# Computed effects of sequence edits on a nanobody against a bacterial DUF1643 domain-containing protein

The target was a DUF1643 domain-containing protein from Bacteria, and the binder was a nanobody of 125 residues. Both chains are numbered sequentially from their first residue.

Target sequence: MFGWNRRSKMHYTSQNAQFSSCGRYRYNLERSWKEGKGRVLFIALNPSTADDQTDDPTTRRCVSFAHTWGYQKMEIVNLFAYRATYFNDLKNVAHPIGYYNDGWIAAGYDNADLVIACWGSHGNYLQRGDAIRNRFKTLHCINCNKTQQPSHPLYQKGDLKPLPMLEITKGQIWEEHGFR

Starting design: QVQLVESGGGSVQAGGSLRLSCAASGNTDSLEMMGWFRQGPGKEREGVASIELSYNFPYYTDSVKGRFTISQDNAKNTIYLQMNSLKPEDTAMYFCAGTNLVITKPLEVSNYEYWGRGTQVTVSS

Here is the predicted structure of the unmutated complex.
């Protein structure tokens, strides 16, 4: 079995992605490998260039985290299913979430052992981050950024462990103790 | 490769307290989550409290919040359940459980791979 590192290819036992019929929306992306057990769901901001056969830097980073943590499978879903490289392009789209997207997120949540929020500072757009936090009682993240949003995977040290997000979900100094 | 041994069960009157202990041995460095589960007469096993060991971060089922406290002693590879204000409905076999994965749904029985044999807690009126 080939070991994982940034300079070597990961050998997937399965790789898939689900797109809308028009191709403009990616509802999920999945990767599986031989080692480990269990499944991680990553909830990111929006898809860029990765598909069923091709990884982008975000996908590689998510795979690296999930593999390092001991999981065998990972899935990426997004706050917005519309494919765009830049956030400003996403803001010019009439329907950036995608009609089926919330169903894909919910199914991914139900199927996962670990759920990582990693949508970054733009997660406040259209209150999407708040909508996910309100719907799903428990979440984890890789880290919390300066805006108290769950950090994007690309800018994080590779040795971080999943962090419980209840403290981050409240997003303020008034966490479980309320306003003081 | 992890062994879990519970202790501290017994009989107590309603309103009383008990402290359960669970000592882990074997490959304990691999553990990420530990917890307490219980099974009452004629009921299915249910989550009571669990803890993410790395962050000392606890979870509780609603019926025990404010009464039970989960804690850990990393030097002894041991977790505890301090049970205060015990009620007859707390009567159950209490099991320690553990897993090598961080779990987003930490009170679901199916997410845990290592189990102790259990310790009986009986609360009389």

Every structure and every binding effect described here was computed, not measured, and whether any of these designs binds in reality is unknown.

In the model, the starting design sat on the target with its second and third CDRs, helped by one residue of the first. In CDR1, binder E32 formed a salt bridge with target K161. In CDR2, E52 hydrogen-bonded to H140, S54 hydrogen-bonded to K161, and Y55 and F57 lay against a greasy stretch formed by L163, P164 and L166. CDR3 went deepest. Its L101 rested on K37 and Y71, V102 reached L114, H140 and P162, and T104 bonded with D113, V115, T138 and H140. K105 bonded to the backbone of Y109 and D110, and E113 paired with K37.

1. The first edit was L101→Y in CDR3. L101 had packed against target K37 and Y71 with a compact, greasy side chain. Making this edit was predicted to lower binding to the target, and L101 was kept. The model could not place the tyrosine with confidence, so no new contact can be described. The larger, partly polar ring may simply have suited this spot less well than leucine.

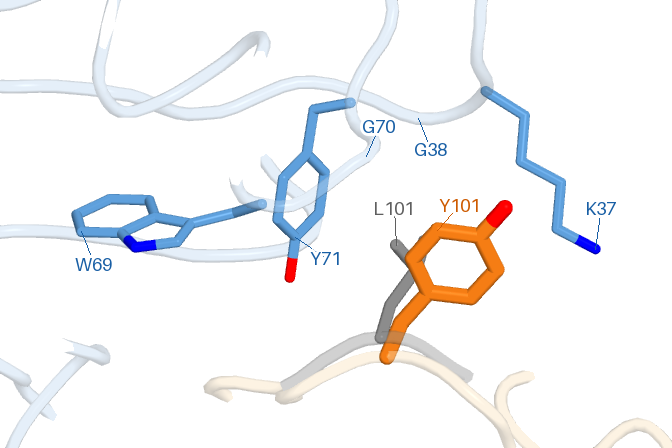
Close-up of L101→Y, with the old side chain in gray, the new one in orange, and target residues K37, G38, W69, G70 and Y71 in blue. The close-ups each come from a single predicted structure, whose polar contacts are dashed; some don't hold up in repeat predictions, and the text doesn't count them.

2. The next edit was E32→Q in CDR1, which replaced a negative side chain with a neutral one of similar size. E32 had formed a salt bridge with target K161. The model suggested that the edit enhanced recognition of the target, and Q32 was carried into the working design. Yet Q32 made no lasting contact, and the hydrogen bond from S54 to K161 disappeared as well. The contacts therefore do not explain the predicted gain.

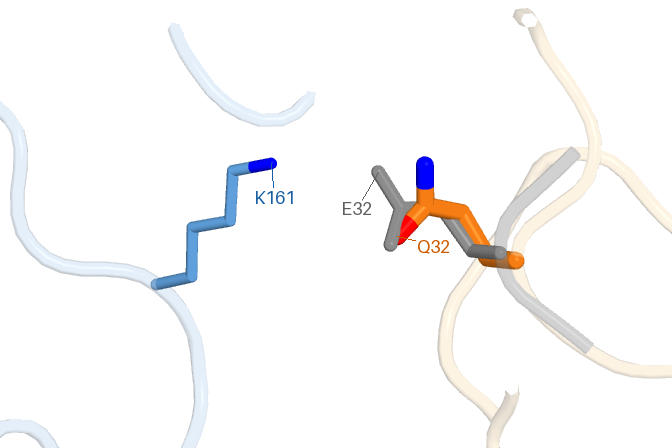
Close-up of E32→Q beside target residue K161.

3. In CDR2, the edit Y55→R exchanged an aromatic side chain for a long, positively charged one. Y55 had packed on target L163 and P164. The design with R55 was predicted to be a hit comparable to the working design, which stayed as it was, with Y55. R55 still packed on L163 and P164, and its side chain added hydrogen bonds to the backbone of K161 and P162, while V102 lost its packing on P162. The new polar contacts may have offset the cost of placing a positive charge near K161.

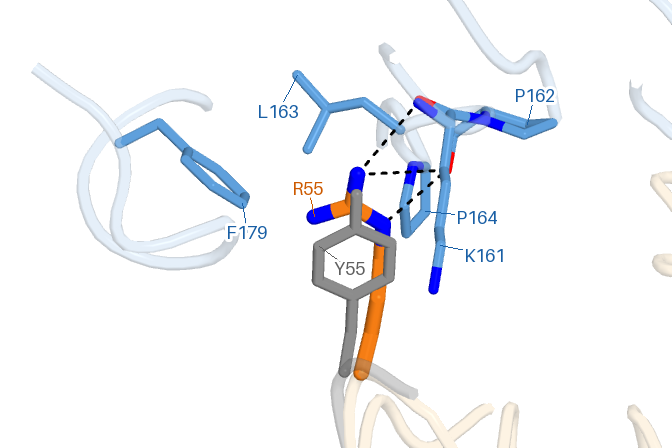
Close-up of Y55→R with target residues K161, P162, L163, P164 and F179.

4. Two CDR3 edits were made together, I103→P and K105→R. I103 had only grazed target D113 and H140, whereas the K105 side chain had hydrogen-bonded to the backbone of Y109 and D110 and packed on Y109. For this pair, binding to the target probably deteriorated sharply, and neither edit was kept. Neither new side chain settled into a reliable position in the model. Because the edits were tried only together, the loss cannot be assigned to either one.

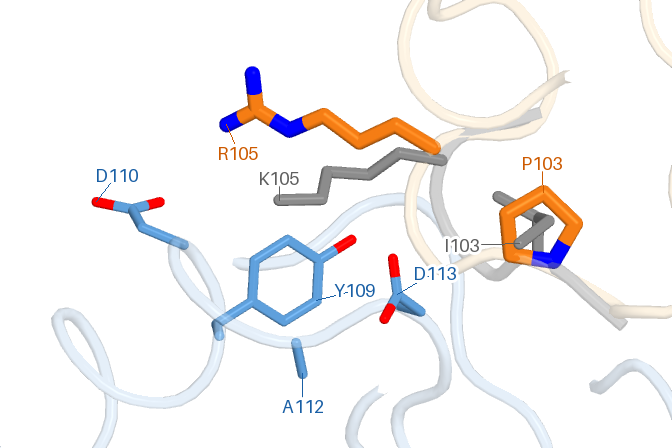
Close-up of I103→P and K105→R, laid onto the earlier design's pose, with target residues Y109, D110, A112 and D113.

5. Position 101 was edited again, this time L101→T, a smaller and more polar side chain. L101 was still packed on target K37 and Y71. The edit was predicted to leave the binder's hold on the target looser than in the working design, so L101 remained. T101 made only slight contact with K37 and Y71, probably because it offered less greasy surface than leucine.

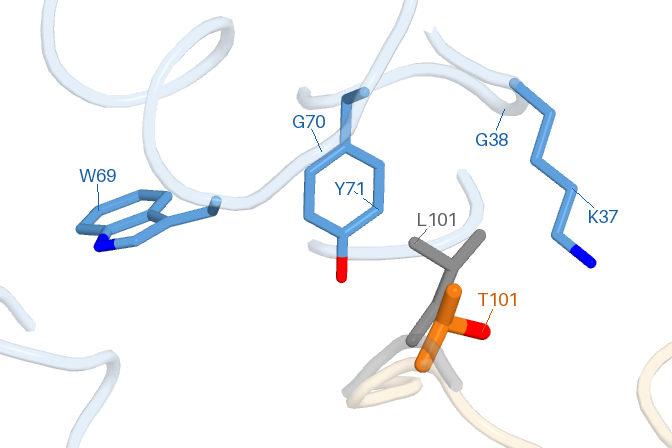
Close-up of L101→T with target residues K37, G38, W69, G70 and Y71.

6. The edit I103→W put a large aromatic side chain in the middle of CDR3, where I103 had lightly touched target D113 and H140. Predicted affinity turned out higher, and W103 joined the working design. W103 packed on D113, perhaps because its greater size let it cover more of that residue. In CDR2, S54 regained its hydrogen bond to K161, and Y55 gained both packing on K161 and a side-chain hydrogen bond to its backbone. There were losses too: Y59 no longer packed on T138, and T104 gave up its hydrogen bonds to T138 and H140.

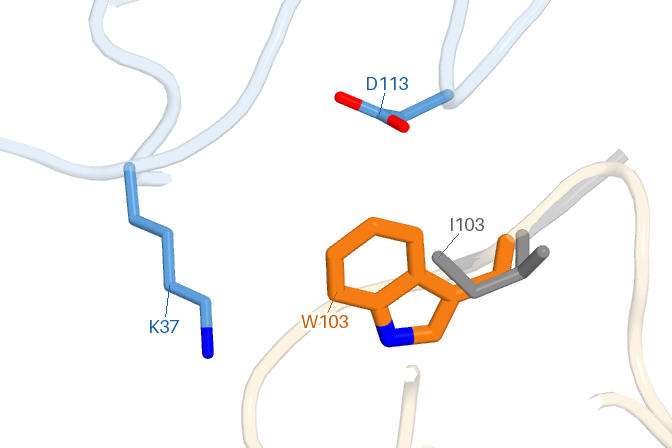
Close-up of I103→W with target residues K37 and D113.

7. In CDR2, the edit S54→K replaced a small polar side chain with a long, positively charged one. S54 had hydrogen-bonded to target K161. Making this edit was predicted to reduce binding severely, and S54 was retained. K54 came no closer than a light touch on K161, and Y55 lost both its packing on K161 and its hydrogen bond to that residue's backbone. Repulsion between two positive charges is the likely cause.

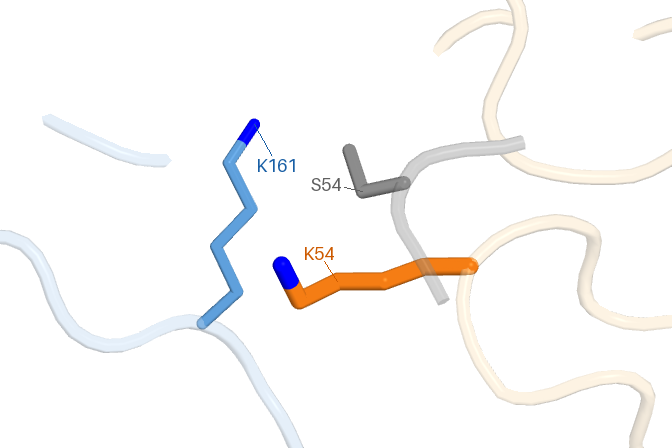
Close-up of S54→K beside target residue K161.

8. The edit L101→F tested a purely greasy aromatic ring at position 101. In the working design, L101 now packed on target K37, G70 and Y71. The model suggested that the edit hindered recognition of the target, and L101 stayed. F101 kept all three of those contacts, and the only recorded loss was Y55's packing on K161. That is thin evidence for a cause, although the ring may be a poorer fit than leucine.

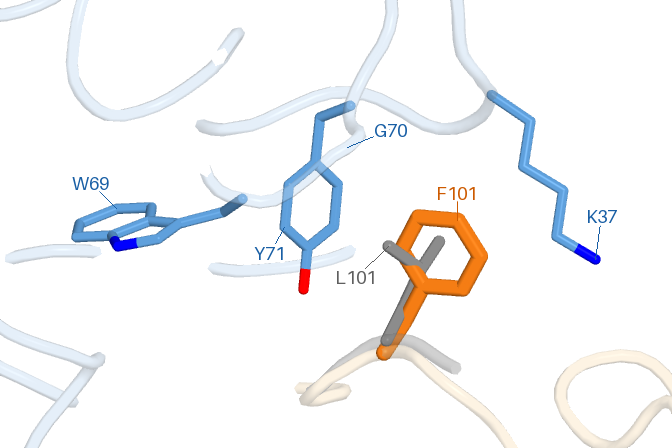
Close-up of L101→F with target residues K37, W69, G70 and Y71.

9. At the far end of CDR2, Y59→P swapped an aromatic side chain for a rigid one. Y59 had made only marginal contact with target H140 and P164. The design with P59 was predicted to be a far weaker hit than the working design, which kept Y59. P59 held no steady contact, and S54 and Y55 lost their hydrogen bonds to K161, along with Y55's packing there. Proline's rigidity may have disturbed the loop that presents those residues.

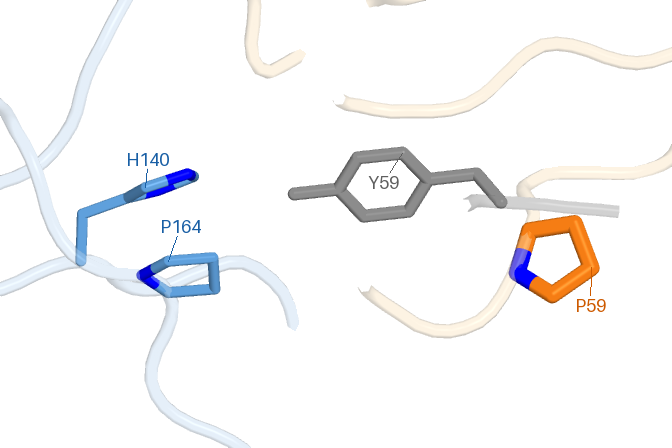
Close-up of Y59→P with target residues H140 and P164.

10. The edit F57→S replaced a large greasy side chain in CDR2 with a small polar one. F57 had packed on target P164 and L166. For this variant, binding to the target probably deteriorated, and F57 was kept. S57 merely brushed P164, E52 lost its packing on P164, and S54 lost its hydrogen bond to K161. Serine was probably too small and too polar to replace phenylalanine on this greasy surface.

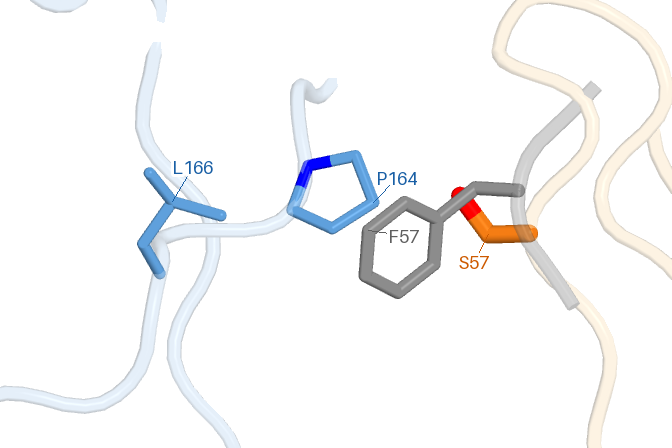
Close-up of F57→S with target residues P164 and L166.

11. Two CDR3 edits were combined, W103→T and N111→R. W103 had packed on target D113, while N111 had made no steady contact with the target. Together they were predicted to leave the binder's hold on the target tighter than before, and both were carried forward. The T103 side chain hydrogen-bonded to the backbone of D113, and R111 formed a salt bridge with the same residue. T104 packed on L139 and recovered its bond to H140, and K105 bonded to the backbone of Y109, while E52 lost packing on H140 and V102 on L114. Opposite charges at R111 and D113 plausibly helped, but the shares of the two edits cannot be separated.

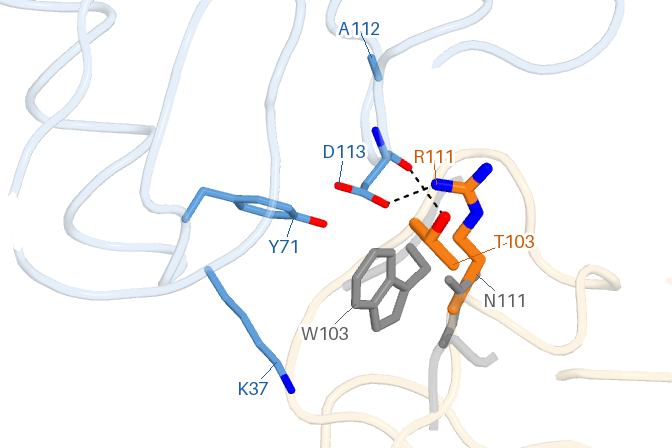
Close-up of W103→T and N111→R with target residues K37, Y71, A112 and D113.

12. Near the end of CDR3, E113→V removed a negative charge. E113 had formed a salt bridge with target K37. Predicted affinity following the edit was essentially unchanged, and the working design kept E113. V113 made no steady contact, so the salt bridge was lost at no visible cost. It may have contributed little overall.

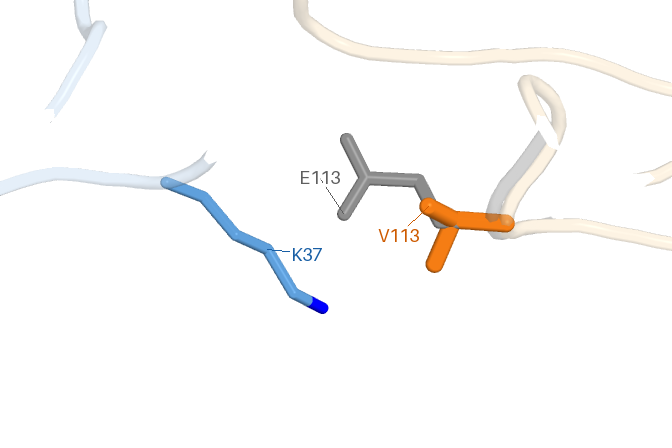
Close-up of E113→V beside target residue K37.

13. Two edits on different loops were paired, F57→G and R111→Y. F57 had packed on target P164, L166, I173 and H177, and R111 had held its salt bridge with D113. Making both edits was predicted to cut binding heavily, and neither was adopted. G57 touched nothing steadily, Y111 packed on D113 and hydrogen-bonded to it, and T104 lost its packing on L139. Both a greasy contact and a charge pair had gone, and this pairing alone could not say which mattered more.

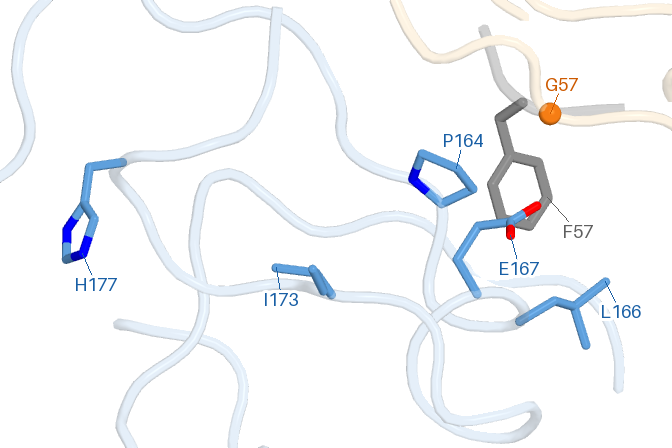
Close-up of F57→G with target residues P164, L166, E167, I173 and H177.

14. The edit R111→Y was then made alone, again replacing the arginine that was paired with target D113. The model suggested that it strongly hindered recognition of the target, and R111 stayed. Y111 still packed on D113, but without a charge to pair with it, which is the likeliest reason for the drop. E52 regained packing on H140, while Y55 lost its packing on K161 and T104 its packing on L139. This edit was thus enough by itself for a large predicted loss.

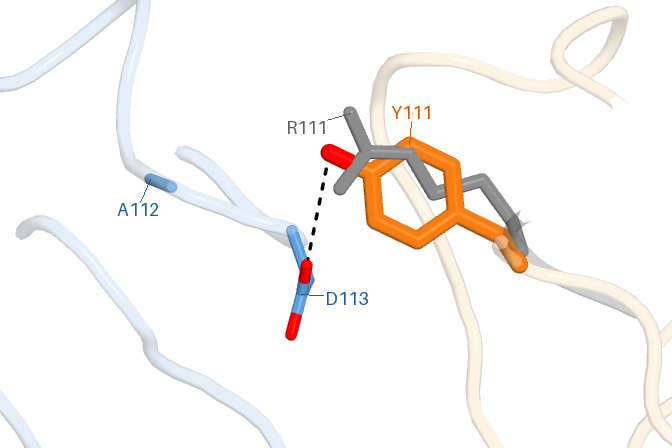
Close-up of R111→Y with target residues A112 and D113.

15. The edit V102→Q replaced a greasy CDR3 side chain with a longer polar one. V102 had packed on target H140 and P162, and its backbone had hydrogen-bonded to Y71. The design with Q102 was predicted to be a hit comparable to the working design, which kept V102. The backbone bond to Y71 survived, and the Q102 side chain packed on P162 and bonded to its backbone, but contact with H140 was lost. Q32 gained a hydrogen bond to K161, and Y55 shifted its packing from K161 to P162. New polar contacts may have balanced the lost greasy one.

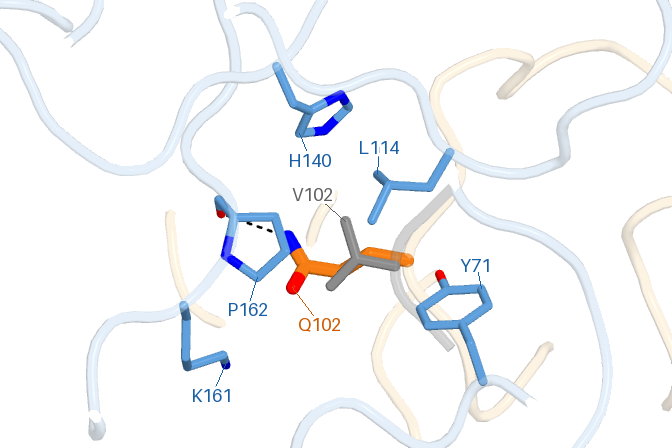
Close-up of V102→Q with target residues Y71, L114, H140, K161 and P162.

The best design overall was the one carrying E32→Q, I103→T and N111→R relative to the start. It was predicted to bind far better than the starting design, and its interface was modelled with confidence.

Final design: QVQLVESGGGSVQAGGSLRLSCAASGNTDSLQMMGWFRQGPGKEREGVASIELSYNFPYYTDSVKGRFTISQDNAKNTIYLQMNSLKPEDTAMYFCAGTNLVTTKPLEVSRYEYWGRGTQVTVSS

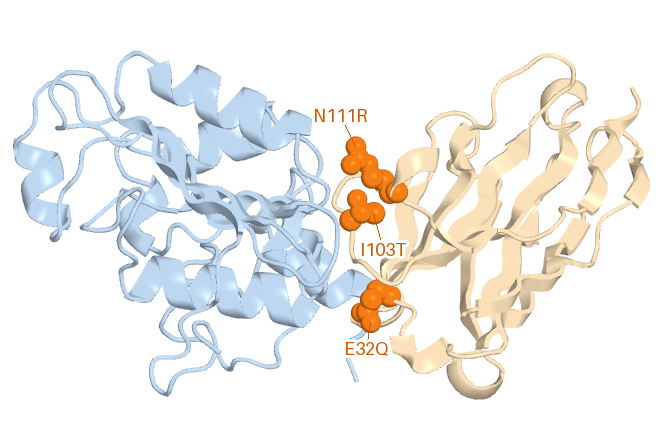
The whole final complex, with the target in pale blue, the binder in pale orange, and the side chains that differ from the start shown as orange spheres.

**What this target wants from a binder**

The predictions favor a greasy CDR2 contact beside a charged CDR3 contact. At position 57, a large aromatic side chain suits the surface formed by P164, L166, I173 and H177; serine was predicted to be worse, and glycine was tried only alongside another edit. At 101, leucine was preferred over tyrosine, phenylalanine and threonine, so neither added bulk nor added polarity helped near K37 and Y71.

Around K161, the predictions favor a small polar residue at 54 and warn against lysine there. A positive charge is not excluded everywhere nearby, since arginine at 55 was predicted to match tyrosine. Neutral glutamine at 32 was favored over glutamate, for reasons the contacts leave open. Proline at 59 is best avoided.

At D113, arginine at 111 was strongly preferred over tyrosine. Its advantage over the original asparagine is less certain, because that change came together with threonine at 103. Position 103 accepted tryptophan or threonine in improved designs, while proline there appeared only in a poor pair with arginine at 105. Lysine at 105 is therefore a sensible choice to keep, not a proven need.

Positions 102 and 113 look tolerant: glutamine and valine, respectively, were predicted to cost nothing noticeable. E52 and T104 contribute many modelled contacts, but neither was edited, so their importance remains an inference from the structure.